The target is a YokE-like PH domain-containing protein from Poribacteria bacterium.

Target sequence: MTGSSMAAEFDRLPSKIKQLAEDLLFDESVRFCAIGGLFQPDFIILTTQRLLVLTEQIIGNLMYTTNRCNLEFEQIIQIDIDRTLWQKFTNQACLKIETSGVVYFVKGLSLGDAKQIITLVLASRP

Starting nanobody, numbered sequentially along the chain: EVQLVESGGGLVQAGGSLRLSCAASGSTFSNSFLRWYRQAPGKQRELVASITSSGSPKYVDSVKGRFTISRDNAENTLYLQMNSLKPEDTAVYYCWDRDTFILDLKYWGQGTQVTVSS

Backbone model:
């Protein structure tokens, strides 16, 4: 029994998030999903080709779903777990994702989910 | 406000070609995911092709090798070059624009009719 696969199934995501992700994913198969975020949820969707992170964000006085990152595996130079003392105490992890232009941080993940994402990304890079 | 206007449809014989255009106004076009959809009478609207903001195209299997999607960000125009047309390509063709950052923002055109006769 893997707790991360139970927590990350694509069909369990809110229907709005599923629809928006499907619109962004042409013919890709979803391999893993996770929910992160510190104050508002980040929805992490890992496919056969990319790492997608959607988040809810207030712009003006309205709540929108925004594309925090959309990275094909070949764009990812390095992906690591970064944990502060506070995150170790709360059993949280932060993914640090390095690309040629930008470094992305995905916070508020369980350690198990963070490790699974890293494993799958590294297995999918050429 | 954002408006998408398709053109270039018409009647063509099987084996023929058409080029569809979708002119956009009011959109941050260069930052959009763009798609062509089609809807035949009595059928659900279906995806035909998509193109990323950086110009990377994808196609459904039924049109690969026959259709070419492209975009001209300077002219705010999406294109669909349709070659080797078949009667089953008969449909109303719609362009579709979704903002790449604020995903709630999506827009449809009014559609243009393509009719392919035997």
């Amino acid at each position: 029994m893997t707790g991360s696969s139970m927590a990350a199934e694509f069909d369990r995501l809110p229907s709005k998030i599923k629809q928006l992700a499907e619109d962004l994913l042409f013919d890709e198969s979803v391999r893993f999903c996770a929910i992160g975020g510190l104050f508002q949820p980040d929805f992490i969707i890992l496919t056969t080709q990319r790492l997608l992170v959607l988040t809810e964000q207030i712009i003006g006085n309205l709540m929108y779903t925004t594309n925090r990152c959309n990275l094909e595996f070949e764009q990812i130079i390095q992906i690591d777990i970064d944990r502060t003392l506070w995150q170790k105490f709360t059993n949280q992890a932060c993914l640090k994702i390095e690309t040629s232009g930008v470094v992305y941080f995905v916070k508020g993940l369980s350690l198990g989910d963070a490790k699974q994402i890293i494993t799958l990304v590294l297995a999918s890079r050429p | 406000e954002v408006q998408l206007v398709e053109s270039g449809g018409g009647l063509v014989q099987a084996g023929g070609s058409l080029r569809l255009s979708c002119a956009a106004s009011g959109s941050t076009f260069s930052n959009s995911f763009l798609r062509w959809y089609r809807q035949a009478p009595g059928k659900q609207r279906e995806l035909v092709a998509s193109i990323t903001s950086s110009g990377s195209p994808k196609y459904v299997d039924s049109v690969k090798g026959r259709f070419t999607i492209s975009r001209d960000n300077a002219e705010n125009t999406l294109y669909l070059q349709m070659n080797s047309l078949k009667p089953e390509d008969t449909a109303v063709y719609y362009c579709w624009d979704r903002d790449t950052f604020i995903l709630d923002l999506k827009y449809w055109g009014q559609g243009t009719q393509v009719t392919v006769s035997s």

All structures and binding effects here are computed and would need confirming by experiment.

## Variant 1: T100S+F101Y

The T100S+F101Y variant is predicted to gain affinity. Both positions lie in CDR3 and keep their backbone hydrogen bonds to N67, on a target strand. The tyrosine rests on the target's T66, as the phenylalanine did, and adds a hydrogen bond to Q57, while the binder's R98 stops packing against the target's D23. The new bond may help, but we cannot separate the two substitutions. Both enter the working design.

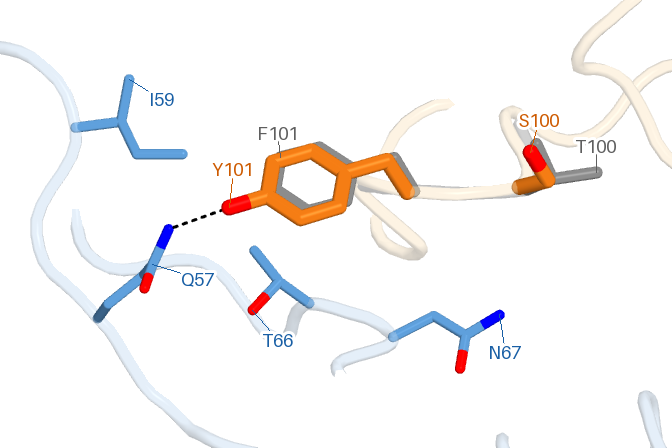
T100S+F101Y near the target's Q57, T66 and N67, with old side chains gray, new ones orange and target residues blue. Throughout, dashed lines are the polar contacts of just the one model drawn; the text follows the consensus of the predictions, so the two can differ.

## Variant 2: D104F

Swapping in D104F is expected to leave a far weaker binder, with no reliable pose. In CDR3, D104 forms a salt bridge with the target's K16, lies against Y64 and hydrogen-bonds to the T65 backbone. Phenylalanine offers neither charge nor a polar side chain, which probably explains the loss. We keep D104.

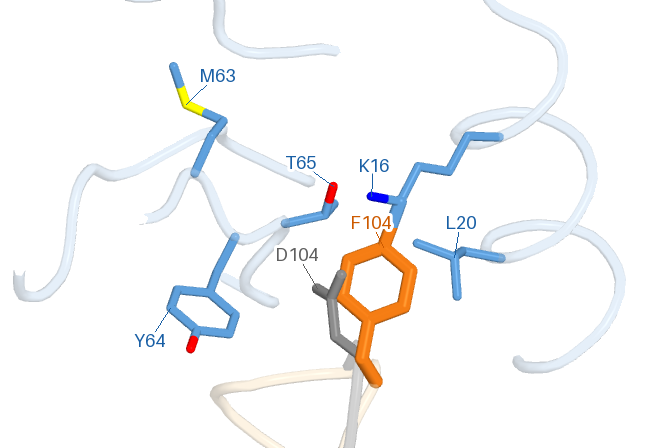
D104F beside the target's K16, Y64 and T65.

## Variant 3: S50Q

Following S50Q, the complex shows improved predicted binding. Serine at this CDR2 position only grazes F26, in a target loop, whereas the longer glutamine packs against it, a plausible source of the gain.

Other contacts shift too. The binder's R35 gains a hydrogen bond to the target's L25 backbone, and R98 packs on D23 again. The binder's K58 gives up a salt bridge to D27 and hydrogen-bonds to Q49, while I102 and L103 lose packing on the target's I59 and T65, respectively. Q50 joins the working design.

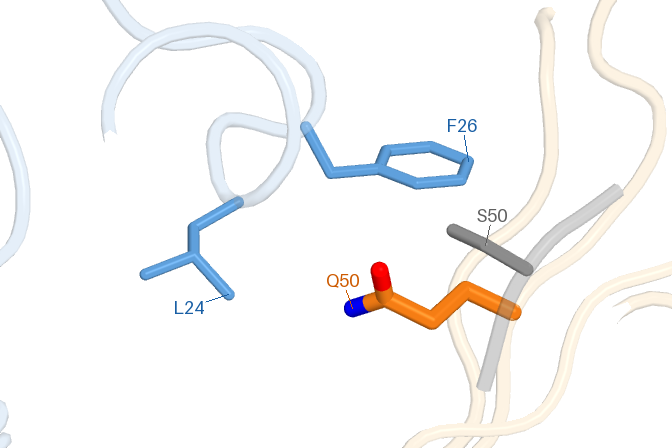
S50Q beside the target's L24 and F26.

## Variant 4: R35S

The R35S variant's affinity is estimated to be far below that of the working design. From CDR1, R35 hydrogen-bonds to the backbone of D23 and L25 in a target helix. Serine is probably too short to reach, and the model finds no convincing complex. R35 stays.

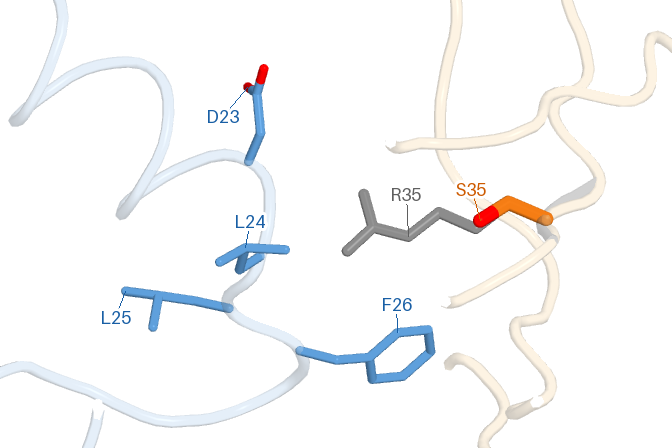
R35S laid onto the earlier pose, near the target's D23 and L25.

## Variant 5: R35Y+W96K

R35Y+W96K sharply weakens predicted binding. The pair removes the arginine's bonds to the target backbone and replaces a CDR3 tryptophan that only brushes the target's D23. Lysine might seem a good partner for that aspartate, but no dependable pose emerges to show what either new residue does. We set the pair aside.

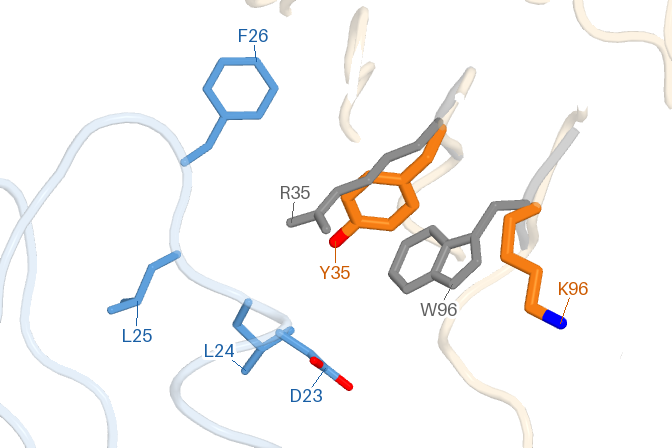
R35Y+W96K laid onto the earlier pose, near the target's D23 and L24.

## Variant 6: R35Y+Y101F

The R35Y+Y101F variant is computed to lose a great deal of affinity, and its placement is uncertain. Phenylalanine has already made the contacts that Y101 now makes with the target's T66 and N67. Suspicion therefore falls on losing R35, although this pair cannot establish that. The working design is unchanged.

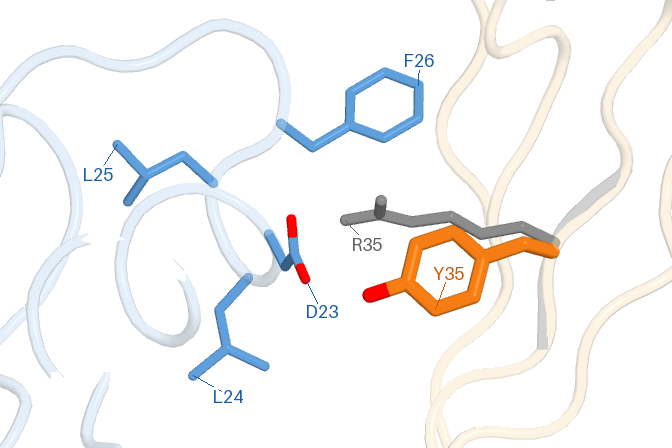
R35Y laid onto the earlier pose, near the target's D23 and L25.

## Variant 7: R35Y+W96K+Y101F

Swapping in R35Y+W96K+Y101F gives a stronger predicted binder. Y35 gives up the arginine's bond to the target's L25, but packs on D23 and hydrogen-bonds to both its backbone and its side chain. K96 turns a marginal contact into a salt bridge with the same aspartate. F101 retains the contacts with the target's T66 and N67. Elsewhere, the binder's Q50 bonds to the D23 backbone, its K58 pairs with E28, and its R98 packs on L20.

Now compare variants 5 and 6, each of which lacks one of these substitutions. With Y35, the gain appears only when K96 and F101 are both present. K96 plausibly supplies the positive charge that left with R35, but the contacts do not explain why F101 matters. All three are carried forward.

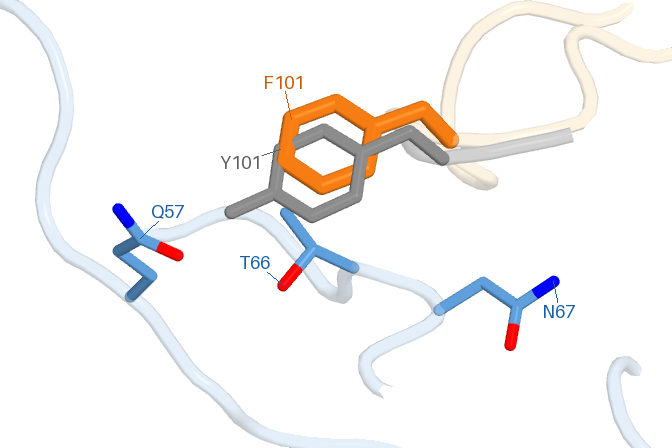
Y101F beside the target's Q57, T66 and N67.

## Variant 8: F33Y+L103D

Following F33Y+L103D, modelled binding is severely impaired, and no clear pose remains. F33, in CDR1, rests on the target's L24. L103, in CDR3, nestles among the target's L20, L24, L54 and the strand from T65 to N67, pairing backbones with T65. Burying a charge among those leucines is likely to be costly, though the added hydroxyl at 33 may also contribute. We take neither.

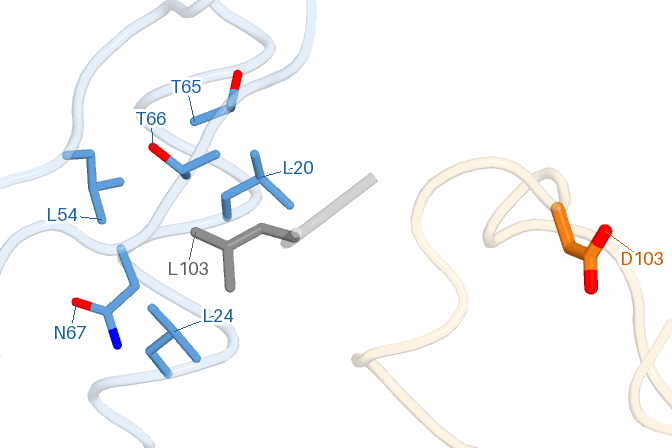
L103D laid onto the earlier pose, among the target's L20, L24, L54 and T65.

## Variant 9: Y35K+Y59T

The Y35K+Y59T variant's estimated affinity is much lower than the working design's, with no credible binding mode. The binder's Y59, in CDR2, scarcely meets the target's F26, whereas Y35 is closely engaged with D23. Lysine removes that ring and may crowd positive charge near the binder's K96, but the threonine could also be responsible. Both tyrosines stay.

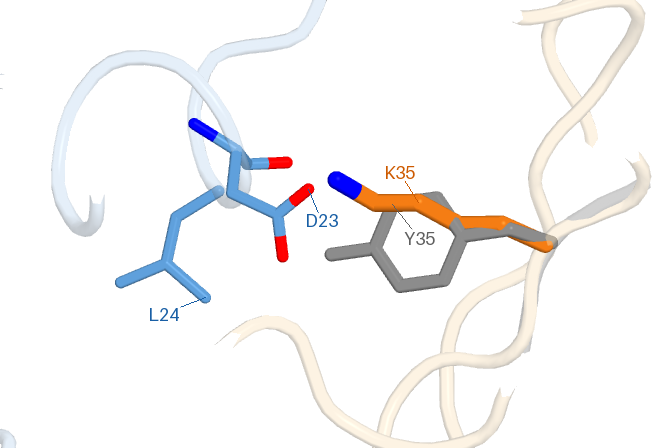
Y35K laid onto the earlier pose, beside the target's D23 and L24.

## Variant 10: F33D+Y59M

F33D+Y59M greatly weakens binding in the prediction, leaving the complex poorly defined. Aspartate puts a charge where the binder's F33 covered the target's L24, probably a poor match for a leucine. Methionine replaces only a faint contact with the target's F26, and its share of the loss is unknown. Neither is kept.

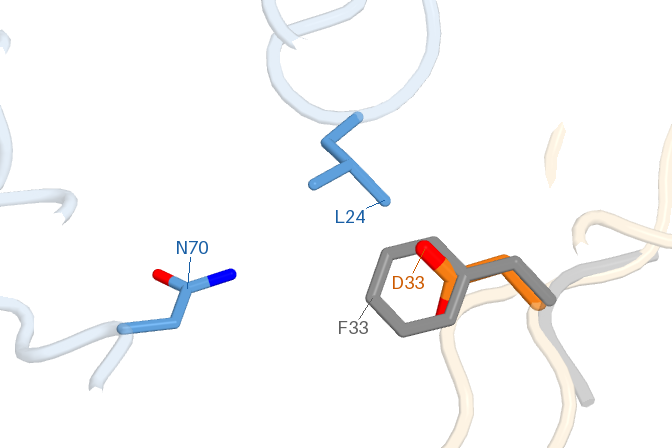
F33D laid onto the earlier pose, near the target's L24 and N70.

## Variant 11: Y35R+F101E

The Y35R+F101E variant is predicted to lose much of its affinity and has no trustworthy pose. Arginine served at 35 earlier, but alongside the binder's W96; with K96, like charges may compete around the target's D23. Glutamate also removes the ring that lay on the target's T66. Either could be the cause, and we discard both.

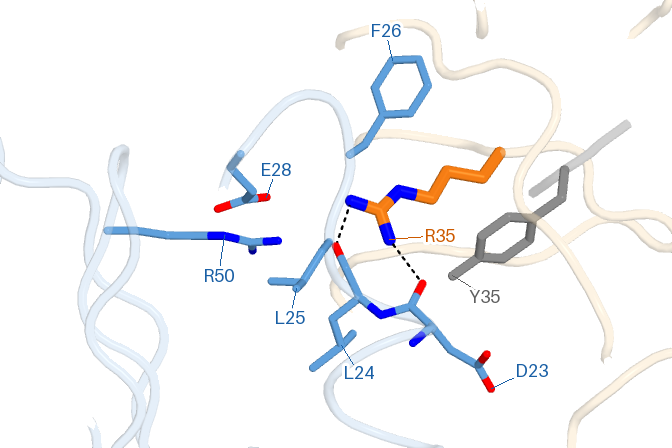
Y35R near the target's D23, L25 and F26.

## Variant 12: Y59Q+L103Y+D104Q

Swapping in Y59Q+L103Y+D104Q is expected to make the binder much weaker, and the model cannot settle on a pose. Tyrosine may be too bulky for the space beside the target's L20 and L24, and glutamine at 104 cannot form the salt bridge to K16. With the binder's peripheral Y59 changing too, we cannot apportion the loss. None is adopted.

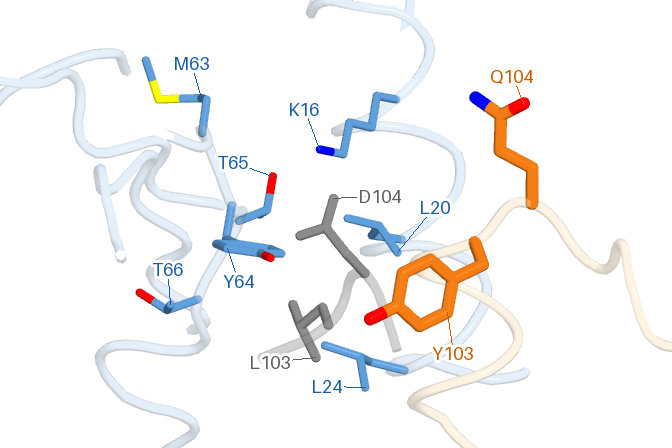
L103Y+D104Q laid onto the earlier pose, near the target's K16, L20, L24 and T65.

## Variant 13: K58I

Following K58I, the complex shows heavily impaired predicted binding and no reliable arrangement. K58, in CDR2, lies along the target's F26 and forms a salt bridge with E28, although it also sits near the like-charged R50. Isoleucine removes attraction and repulsion together, so the result suggests that the lysine's reach and salt bridge outweigh the repulsion. K58 stays.

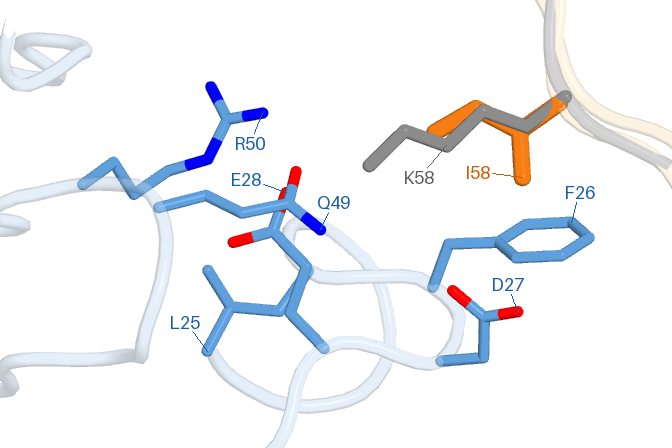
K58I laid onto the earlier pose, near the target's F26, E28 and R50.

## Variant 14: Y35W+Y59F+F101G

The Y35W+Y59F+F101G variant's affinity is estimated to fall far short of the working design's, without a convincing pose. Tryptophan lacks the hydroxyl that Y35 offers the target's D23. Glycine removes the packing on the target's T66 and may loosen CDR3. Y59F looks milder, but is not tested alone. We keep none of them.

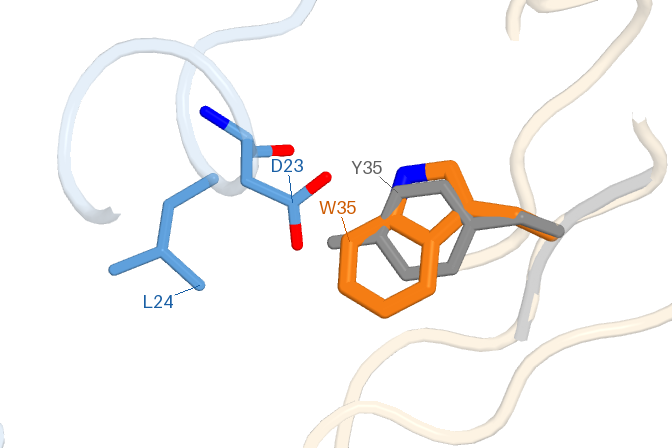
Y35W laid onto the earlier pose, beside the target's D23 and L24.

## Variant 15: F101H

F101H drastically weakens computed binding, and the pose becomes uncertain. Histidine could in principle keep the backbone pairing with the target's N67. That points to the side chain: a smaller, more polar ring may cover the target's T66 less well than phenylalanine or tyrosine. F101 remains.

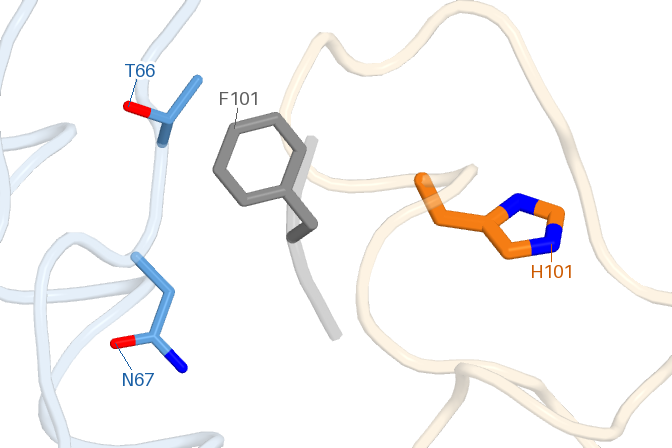
F101H laid onto the earlier pose, beside the target's T66 and N67.

## Variant 16: Y35L+F101R+L103M

The Y35L+F101R+L103M variant suffers a large predicted loss of affinity and yields no dependable complex. Leucine's side chain cannot hydrogen-bond to the target's D23, arginine replaces the ring on T66, and methionine changes the shape presented to L20, L24 and L54. Any of these could matter, and all are dropped.

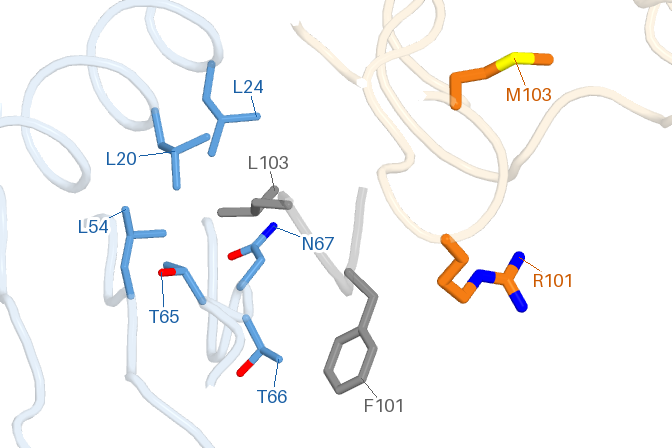
L103M+F101R laid onto the earlier pose, near the target's L20, L24, T66 and N67.

## Variant 17: Y35F+Y59H+L103F

Swapping in Y35F+Y59H+L103F leaves a far weaker predicted binder, with its position unresolved. Phenylalanine at 35 keeps the ring but loses the hydroxyl for the target's D23, and at 103 it may overfill the space among the target's leucines. The effect of histidine at the binder's 59 cannot be separated from these. The working design stands.

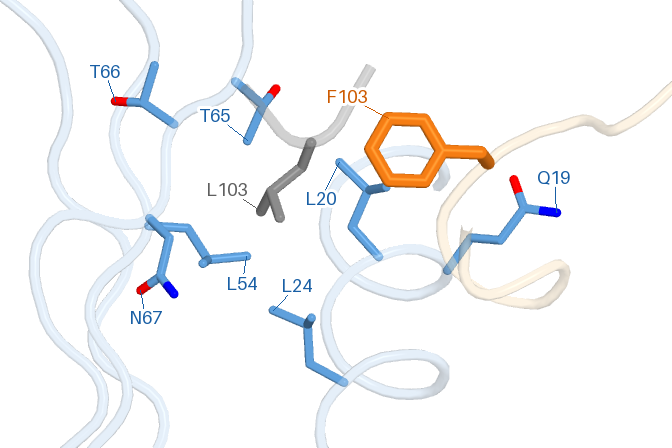
L103F laid onto the earlier pose, among the target's L20, L24, L54 and T65.

## What the target wants

The best design overall is variant 7, which carries R35Y+S50Q+W96K+T100S relative to the start, with position 101 back at phenylalanine. It is predicted to bind far better than the starting nanobody, though its modelled interface is only moderately certain.

Final sequence: EVQLVESGGGLVQAGGSLRLSCAASGSTFSNSFLYWYRQAPGKQRELVAQITSSGSPKYVDSVKGRFTISRDNAENTLYLQMNSLKPEDTAVYYCKDRDSFILDLKYWGQGTQVTVSS

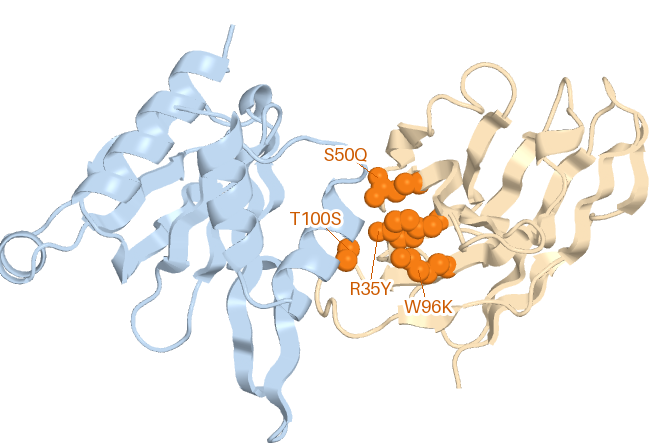
The final complex, with the target pale blue, the binder pale orange and side chains that differ from the start as orange spheres.

Around the target's D23, the predictions favor hydrogen-bond donors and positive charge: the binder's Y35, Q50, K96 and R98, joined by framework Y37. The target's F26 takes packing from the binder's L47, Q50, K58 and V60, and the lysine also reaches E28.

Along the target's strand, the predictions favor a CDR3 that bonds to T65 and N67 through its backbone. It carries phenylalanine at 101 over T66, isoleucine at 102 against the target's I59 and Y64, leucine at 103 among the target's leucines, and aspartate at 104 facing K16. The binder's F33 adds a hydrophobic cover for L24.

The predictions argue against serine at 35, histidine at 101, and hydrophobic replacements for K58 or D104. Charge at 33 or 103 and extra bulk at 103 also look unfavorable, though these appear only in combinations. Finally, positions 35, 96 and 101 are best judged together, since substitutions that fare badly in pairs are favored as a trio.